# An antibody Fv against a secondary thiamine-phosphate synthase enzyme

The starting design is an antibody Fv that sits across two neighboring strands and their adjoining loops on a bacterial secondary thiamine-phosphate synthase enzyme. All structures and binding outcomes here are computed, not measured.

Target: MEYLLKTKQEQEFIDITALVRETVRKNNVKDGMAVIFIPHTTAGVTINENADPDVVEDILAGLNKAFPRQNGYLHIEGNSHAHIKASLMGSSCNVIIENRELKLGTWQGIYFCEFDGPRNRKVYIKVFRYI

Starting design: VH: EVKLEESGGGLVQPGGSMKLSCAASGFTFKHRSMDWVRQSPEKGLEWVAEIDDEDGGGAIHYAESVKGRFTVSRDDSKSSVYLQMNSLRAEDTGIYYCSGANDLYWGQGTLVTVSA VL: QVVLTQSPGIMSASPGEKVTITCSASSSVFNVYWFQQKPGTSPKLWIYSTSKLASGVPARFRGSGSGTSYSLTISRMEAEDAATYYCQQLQSYPLTFGGGTKLEIK

This is the structural model for those sequences.
Amino acid sequence: MEYLLKTKQEQEFIDITALVRETVRKNNVKDGMAVIFIPHTTAGVTINENADPDVVEDILAGLNKAFPRQNGYLHIEGNSHAHIKASLMGSSCNVIIENRELKLGTWQGIYFCEFDGPRNRKVYIKVFRYI
Amino acid sequence: EVKLEESGGGLVQPGGSMKLSCAASGFTFKHRSMDWVRQSPEKGLEWVAEIDDEDGGGAIHYAESVKGRFTVSRDDSKSSVYLQMNSLRAEDTGIYYCSGANDLYWGQGTLVTVSA
Amino acid sequence: QVVLTQSPGIMSASPGEKVTITCSASSSVFNVYWFQQKPGTSPKLWIYSTSKLASGVPARFRGSGSGTSYSLTISRMEAEDAATYYCQQLQSYPLTFGGGTKLEIK
Repeated sequence: MEYLLKTKQEQEFIDITALVRETVRKNNVKDGMAVIFIPHTTAGVTINENADPDVVEDILAGLNKAFPRQNGYLHIEGNSHAHIKASLMGSSCNVIIENRELKLGTWQGIYFCEFDGPRNRKVYIKVFRYI
Repeated sequence: EVKLEESGGGLVQPGGSMKLSCAASGFTFKHRSMDWVRQSPEKGLEWVAEIDDEDGGGAIHYAESVKGRFTVSRDDSKSSVYLQMNSLRAEDTGIYYCSGANDLYWGQGTLVTVSA
Repeated sequence: QVVLTQSPGIMSASPGEKVTITCSASSSVFNVYWFQQKPGTSPKLWIYSTSKLASGVPARFRGSGSGTSYSLTISRMEAEDAATYYCQQLQSYPLTFGGGTKLEIK
């Protein structure tokens, strides 16, 4: 399934765990795998803590310190920091489905990661069942 | 400083045509979607049209009430978005806002009055 | 299309009162967005992604909700909060706004 996300900040993490759960429910999958794919070069997806919002703030602060907007980059668009950050998150993640539930740890959520917003972004969620 | 400035509004007869323009500055226009939103006392805020950036393939969407009559376009070299309005109706009367970057930025609006 | 129904359409509140404005969706949405508009001005993004305050928005504002039921709350009404508030969904085309809630100061 393809989902539209309209981001509102230059950098933001959006918790899409509920969106993935709904996609699993709609496909009626008991056991299998959910694949989340981000078809963008300046946005990504990761799994991290969604219980304390300070974790996201600290992740962004750390990424900004390591990869500032200016650093002698060659890319004329001036957004190399966003490309790097997106590459570090990755463009896809896989989550095991067991007994109709995402097999996430207690603190884990699935984040869409915007690094060059505000933009219209796509998220693909594909659900595969095991035999 | 981000600025969006609409122009081209005015009085037009039913069945007439009008073209609105919106000039943008202060952000990377070619990497942001642009929208037209209108407002009237009867309907409040009503989304009209969107044109996405190059990364979104320039995808265009319209409200059902304007499909086939309105055409949105953009010129990235001029940092401008346009709304060509044809076959205008009384219910198209309102203030037309240009909005950008997923409605983060708004212009001042331009008044369109469709009246006999 | 997703229809957003705001309630109430018009309300008044005295300084210091708690204010709650609701936004009901005709089908489940992932997030709601709130705009503030004062007479003679353009709408301003006020709350995004349901609960996040836009830049410069006072901490007395709060957004909450999920599924089909969302709200904007002001913990203590101030005179400058008198405005019209609109909710919006951006999940599916056509993009839609609620009908607005006009908030007046007593």

Numbering is sequential along each chain, and residues without a heavy-chain or light-chain label belong to the target. The heavy-chain loops meet Glu77 and the stretch from Gly117 to Asn120, the light chain reaches Leu4, Phe13 and Leu19, and both chains touch Lys6 and Lys8. The starting design is the first lead.

## Beside Pro118 and Asn120

If you try heavy-chain A101G, what outcome would you anticipate? A large decline in predicted binding. Alanine rests against Pro118, which glycine scarcely reaches. Despite new contacts elsewhere, heavy-chain Asp52 and Asn102 lose their hydrogen bonds to Asn120, suggesting that the methyl group helps seat the loop.

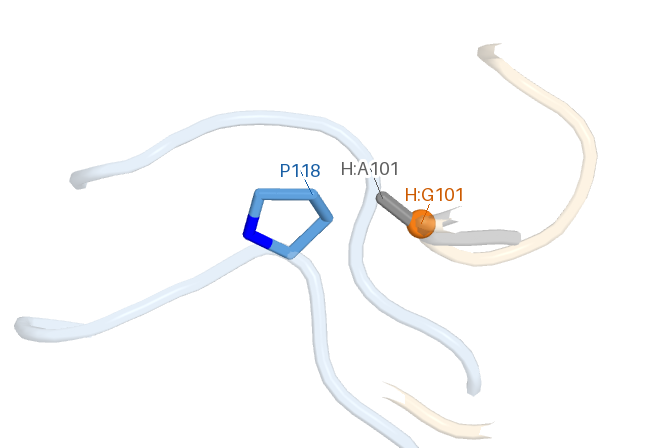
Heavy-chain A101G beside Pro118, with the old side chain gray, the new one orange and target residues blue. The close-ups each come from a single predicted structure, whose polar contacts are dashed; only those that persist from model to model count as bonds in the text.

Is heavy-chain S33P expected to enhance or reduce affinity? It is expected to enhance it, and this design becomes the current lead. Serine only grazes Asn120, whereas proline packs against it and may also stiffen the loop. Heavy-chain Asn102 gains a hydrogen bond to Lys6.

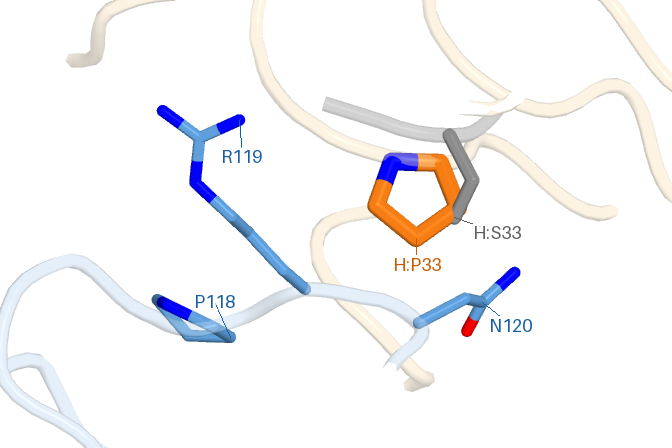
Heavy-chain S33P near Pro118, Arg119 and Asn120.

## Around Lys6, Lys8 and Arg119

Is predicted binding better after heavy-chain H31A/A101L/L104S with light-chain L90E, or not? It is about unchanged, so the current lead stays. Light-chain Glu90 adds a salt bridge to Lys8, while heavy-chain Ala31 trades a hydrogen bond to Glu77 for a backbone bond to Arg119. Heavy-chain Leu101 still packs against Pro118, and heavy-chain Ser104 only brushes Lys8. Gains and losses may cancel.

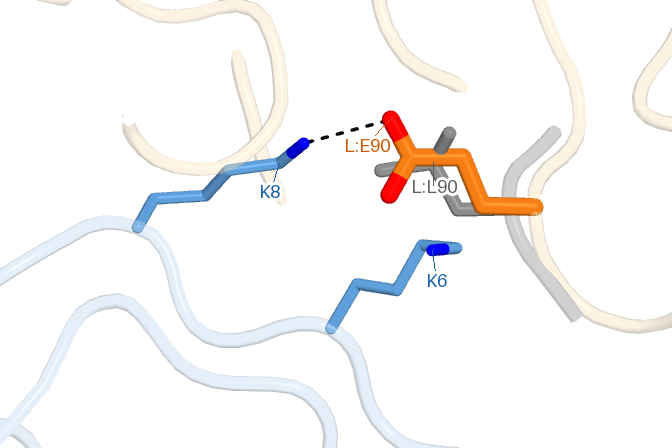
Light-chain L90E with Lys6 and Lys8.

Would heavy-chain E50Q outcompete the current lead? No, it is predicted to lose by a wide margin. Glutamine hydrogen-bonds to both Lys6 and Asn120 but cannot keep glutamate's salt bridge to Lys6. Since the two side chains are nearly the same shape, charge is the likely difference.

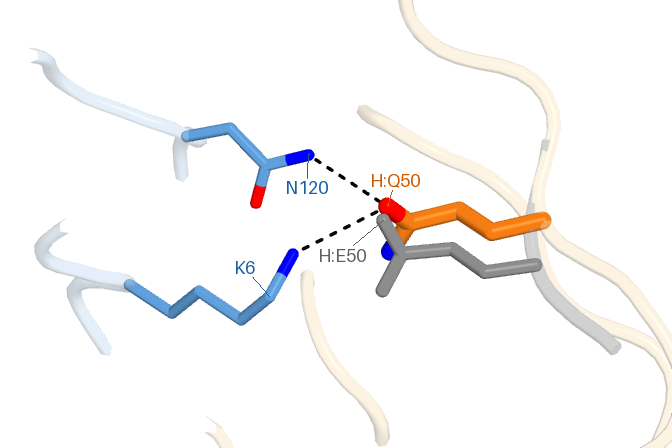
Heavy-chain E50Q with Lys6 and Asn120.

Does heavy-chain P33N/D55I with light-chain F30Y/L95E bind more tightly than the current lead? No, less tightly in the model. Light-chain Tyr30 adds contacts with Leu5 and the Lys6 backbone, and light-chain Glu95 forms a salt bridge with Lys6. However, heavy-chain Asn33 gives up the packing on Asn120, and heavy-chain Ile55 the salt bridge to Arg119. These losses may outweigh the gains.

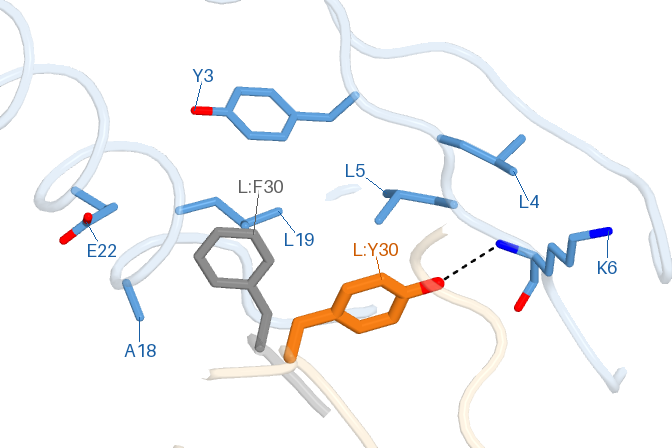
Light-chain F30Y near Leu5, Lys6 and Leu19.

Is predicted binding worse or better with heavy-chain R32T/N102I/D103Y and light-chain Y33W? Worse. Heavy-chain Thr32 loses arginine's hold on Gly117 and Pro118. Heavy-chain Ile102 still packs, but its side chain cannot reproduce asparagine's hydrogen bonds to Lys6, Asn120 and the backbone of Thr7 and Arg119. Heavy-chain Tyr103 makes no lasting contact, and light-chain Trp33 stays against Lys8. The lost polar contacts are a plausible cause.

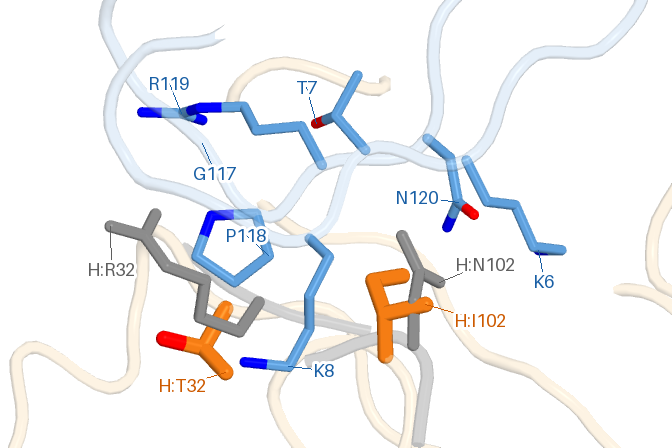
Heavy-chain R32T/N102I beside Lys6 to Lys8 and Gly117 to Asn120.

What would you anticipate from heavy-chain R32L with light-chain N31L/Y33L/Y48P? A steep decline in computed binding. Heavy-chain Leu32 drops arginine's hydrogen bonds to the target backbone, and light-chain Pro48 loses tyrosine's packing against Lys8 and Gln9. Light-chain Leu33 still meets Lys8, while light-chain Leu31 hardly reaches Ile14. Two patches are stripped together, so neither can take the blame alone.

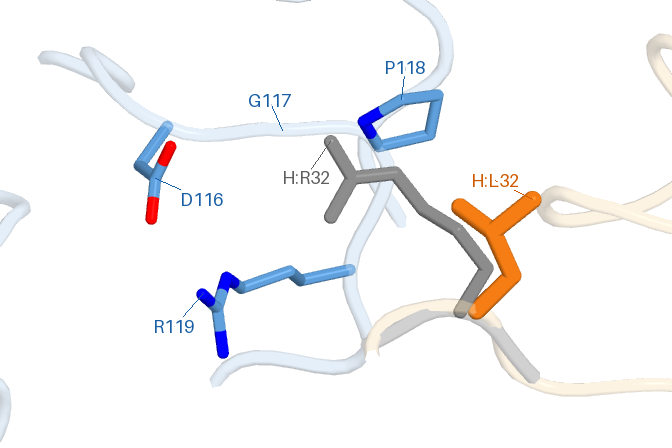
Heavy-chain R32L beside Asp116 to Arg119.

Is heavy-chain E50S/D52Q/N102D with light-chain F30R expected to enhance or reduce affinity? It is expected to reduce it sharply. The model finds no reliable placement for this design, so its contacts are unknown. All three replaced heavy-chain residues hydrogen-bond to Asn120 in the current lead, and disturbing them together may undo that cluster.

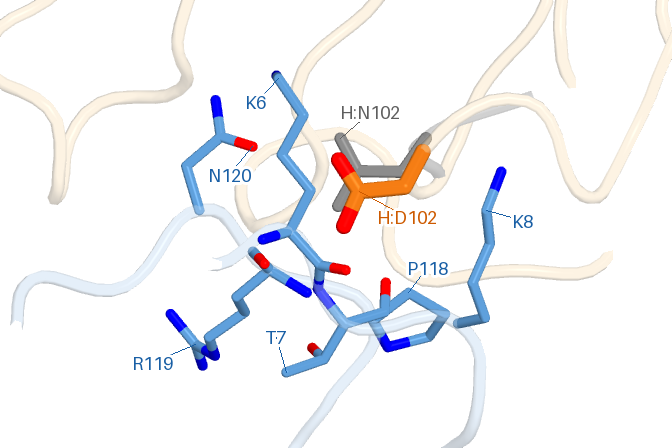
Heavy-chain N102D, laid onto the current lead's pose, near Lys6, Lys8 and Asn120.

Is binding better after heavy-chain L104D, or not? It is predicted to be much worse. Both leucine and aspartate only skim Lys8, and no salt bridge forms. The contacts explain little, though an unpaired charge may be costly to shield from water here.

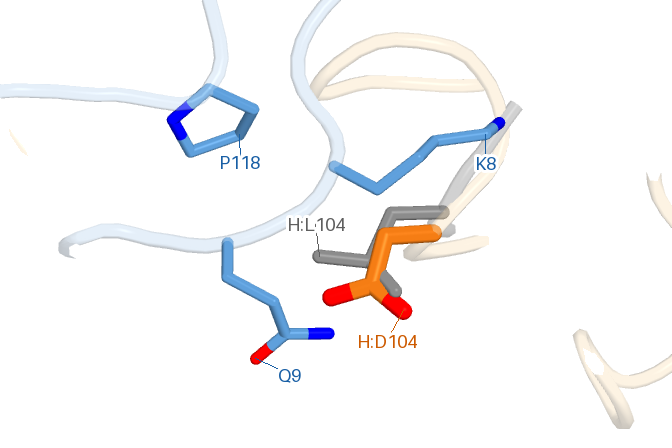
Heavy-chain L104D near Lys8, Gln9 and Pro118.

Would heavy-chain H31F outcompete the current lead? Plausibly not, as they are evenly matched in the model. Phenylalanine exchanges histidine's hydrogen bond to Glu77 for packing against Glu77 and Arg119, so that bond appears dispensable.

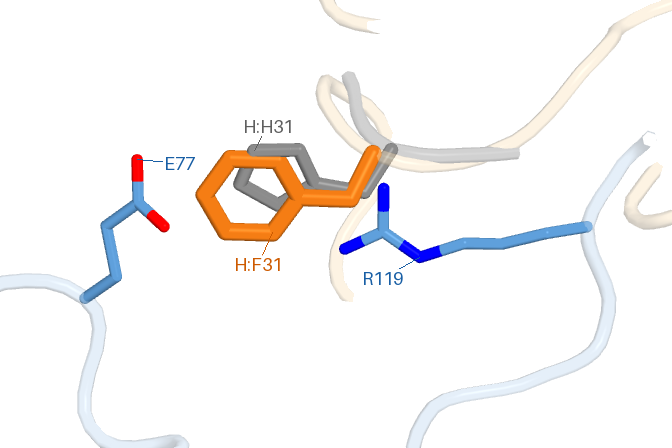
Heavy-chain H31F with Glu77 and Arg119.

Does light-chain Y33R bind more tightly than the current lead? No, it is predicted to bind far less tightly. Arginine packs against Lys8 as tyrosine does, but brings a positive charge beside the lysine's own. Repulsion is a likely cause, and heavy-chain Asn102 also loses its backbone hydrogen bond to Lys8.

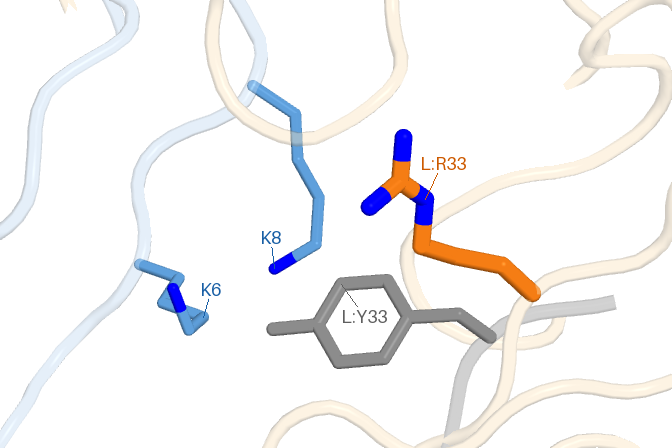
Light-chain Y33R near Lys6 and Lys8.

Is modelled binding worse or better with light-chain L95T? Neither, as it is essentially unchanged. Threonine gives up most of leucine's contact with Lys6, which suggests that this packing contributes little. Heavy-chain Asn102 loses its hydrogen bond to Lys6, also without evident cost.

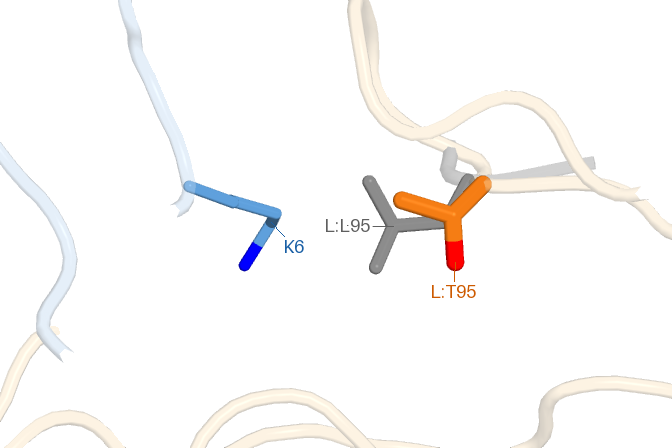
Light-chain L95T beside Lys6.

## From Asn120 across to Leu19

If you try heavy-chain D52Q alone, what would you anticipate? A decline in predicted binding. Aspartate packs against Asn120 and hydrogen-bonds to it, while the longer, neutral glutamine barely makes contact. The shorter acid probably fits this spot better.

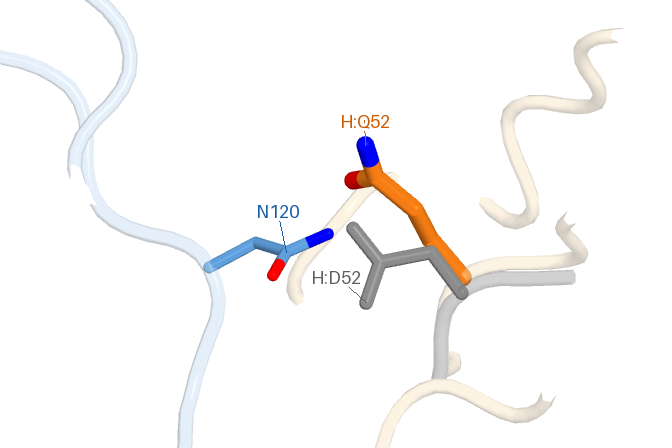
Heavy-chain D52Q beside Asn120.

Is light-chain L90E alone expected to enhance or reduce affinity? It is expected to enhance it, and this design becomes the current lead, retaining heavy-chain S33P. Glutamate keeps leucine's packing against Lys6 and adds a salt bridge to Lys8, a natural match for two lysines. Its companions in the earlier combined design apparently masked this benefit.

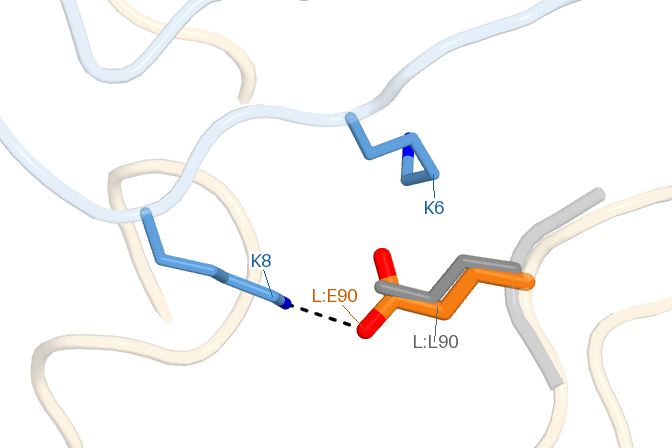
Light-chain L90E with Lys6 and Lys8.

Is predicted binding better after heavy-chain H31A/L104V with light-chain N31Y/V32M, or not? Better, yes, and all four changes are kept. Where asparagine only grazes Ile14, light-chain Tyr31 packs against Leu5, Ile14 and Leu19 and hydrogen-bonds to the Asp15 backbone. Heavy-chain Val104 settles against Lys8, heavy-chain Ala31 gives up the bond to Glu77, and light-chain Met32 makes no steady contact. Covering the hydrophobic patch is a plausible benefit, but no design isolates it.

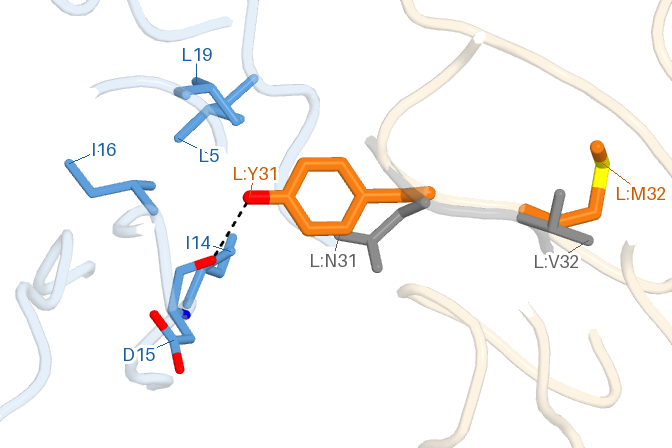
Light-chain N31Y/V32M near Leu5, Ile14, Asp15 and Leu19.

## The whole interface

The best design carries heavy-chain H31A/S33P/L104V and light-chain N31Y/V32M/L90E. It has a confidently modelled interface and is predicted to bind far better than the starting design.

Final design: VH: EVKLEESGGGLVQPGGSMKLSCAASGFTFKARPMDWVRQSPEKGLEWVAEIDDEDGGGAIHYAESVKGRFTVSRDDSKSSVYLQMNSLRAEDTGIYYCSGANDVYWGQGTLVTVSA VL: QVVLTQSPGIMSASPGEKVTITCSASSSVFYMYWFQQKPGTSPKLWIYSTSKLASGVPARFRGSGSGTSYSLTISRMEAEDAATYYCQQEQSYPLTFGGGTKLEIK

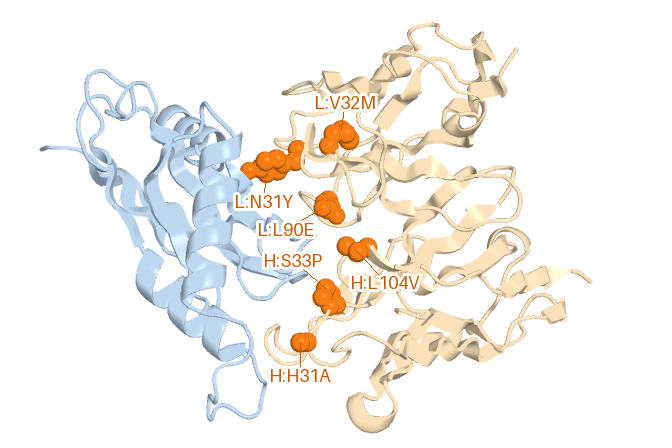
The final complex, with the target pale blue, the binder pale orange and side chains that differ from the start as orange spheres.

The predictions favor acids that pair directly with the target's lysines: heavy-chain Glu50 with Lys6 and light-chain Glu90 with Lys8. Around Pro118 and Asn120, they favor close packing from heavy-chain Pro33 and Ala101 and a hydrogen bond from heavy-chain Asp52.

Combined changes give weaker support for keeping heavy-chain Arg32 and Asn102 as partners for the target backbone, heavy-chain Asp55 against Arg119, and light-chain Tyr48 against Lys8 and Gln9. The same caution applies to an aromatic ring at light-chain 31 over Leu5, Ile14 and Leu19. Heavy-chain 31 and light-chain 95 look tolerant.

The predictions argue against glycine at heavy-chain 101, glutamine at heavy-chain 50 or 52, arginine at light-chain 33 and aspartate at heavy-chain 104. Near these lysines, an acid seems to help only where it can form a salt bridge.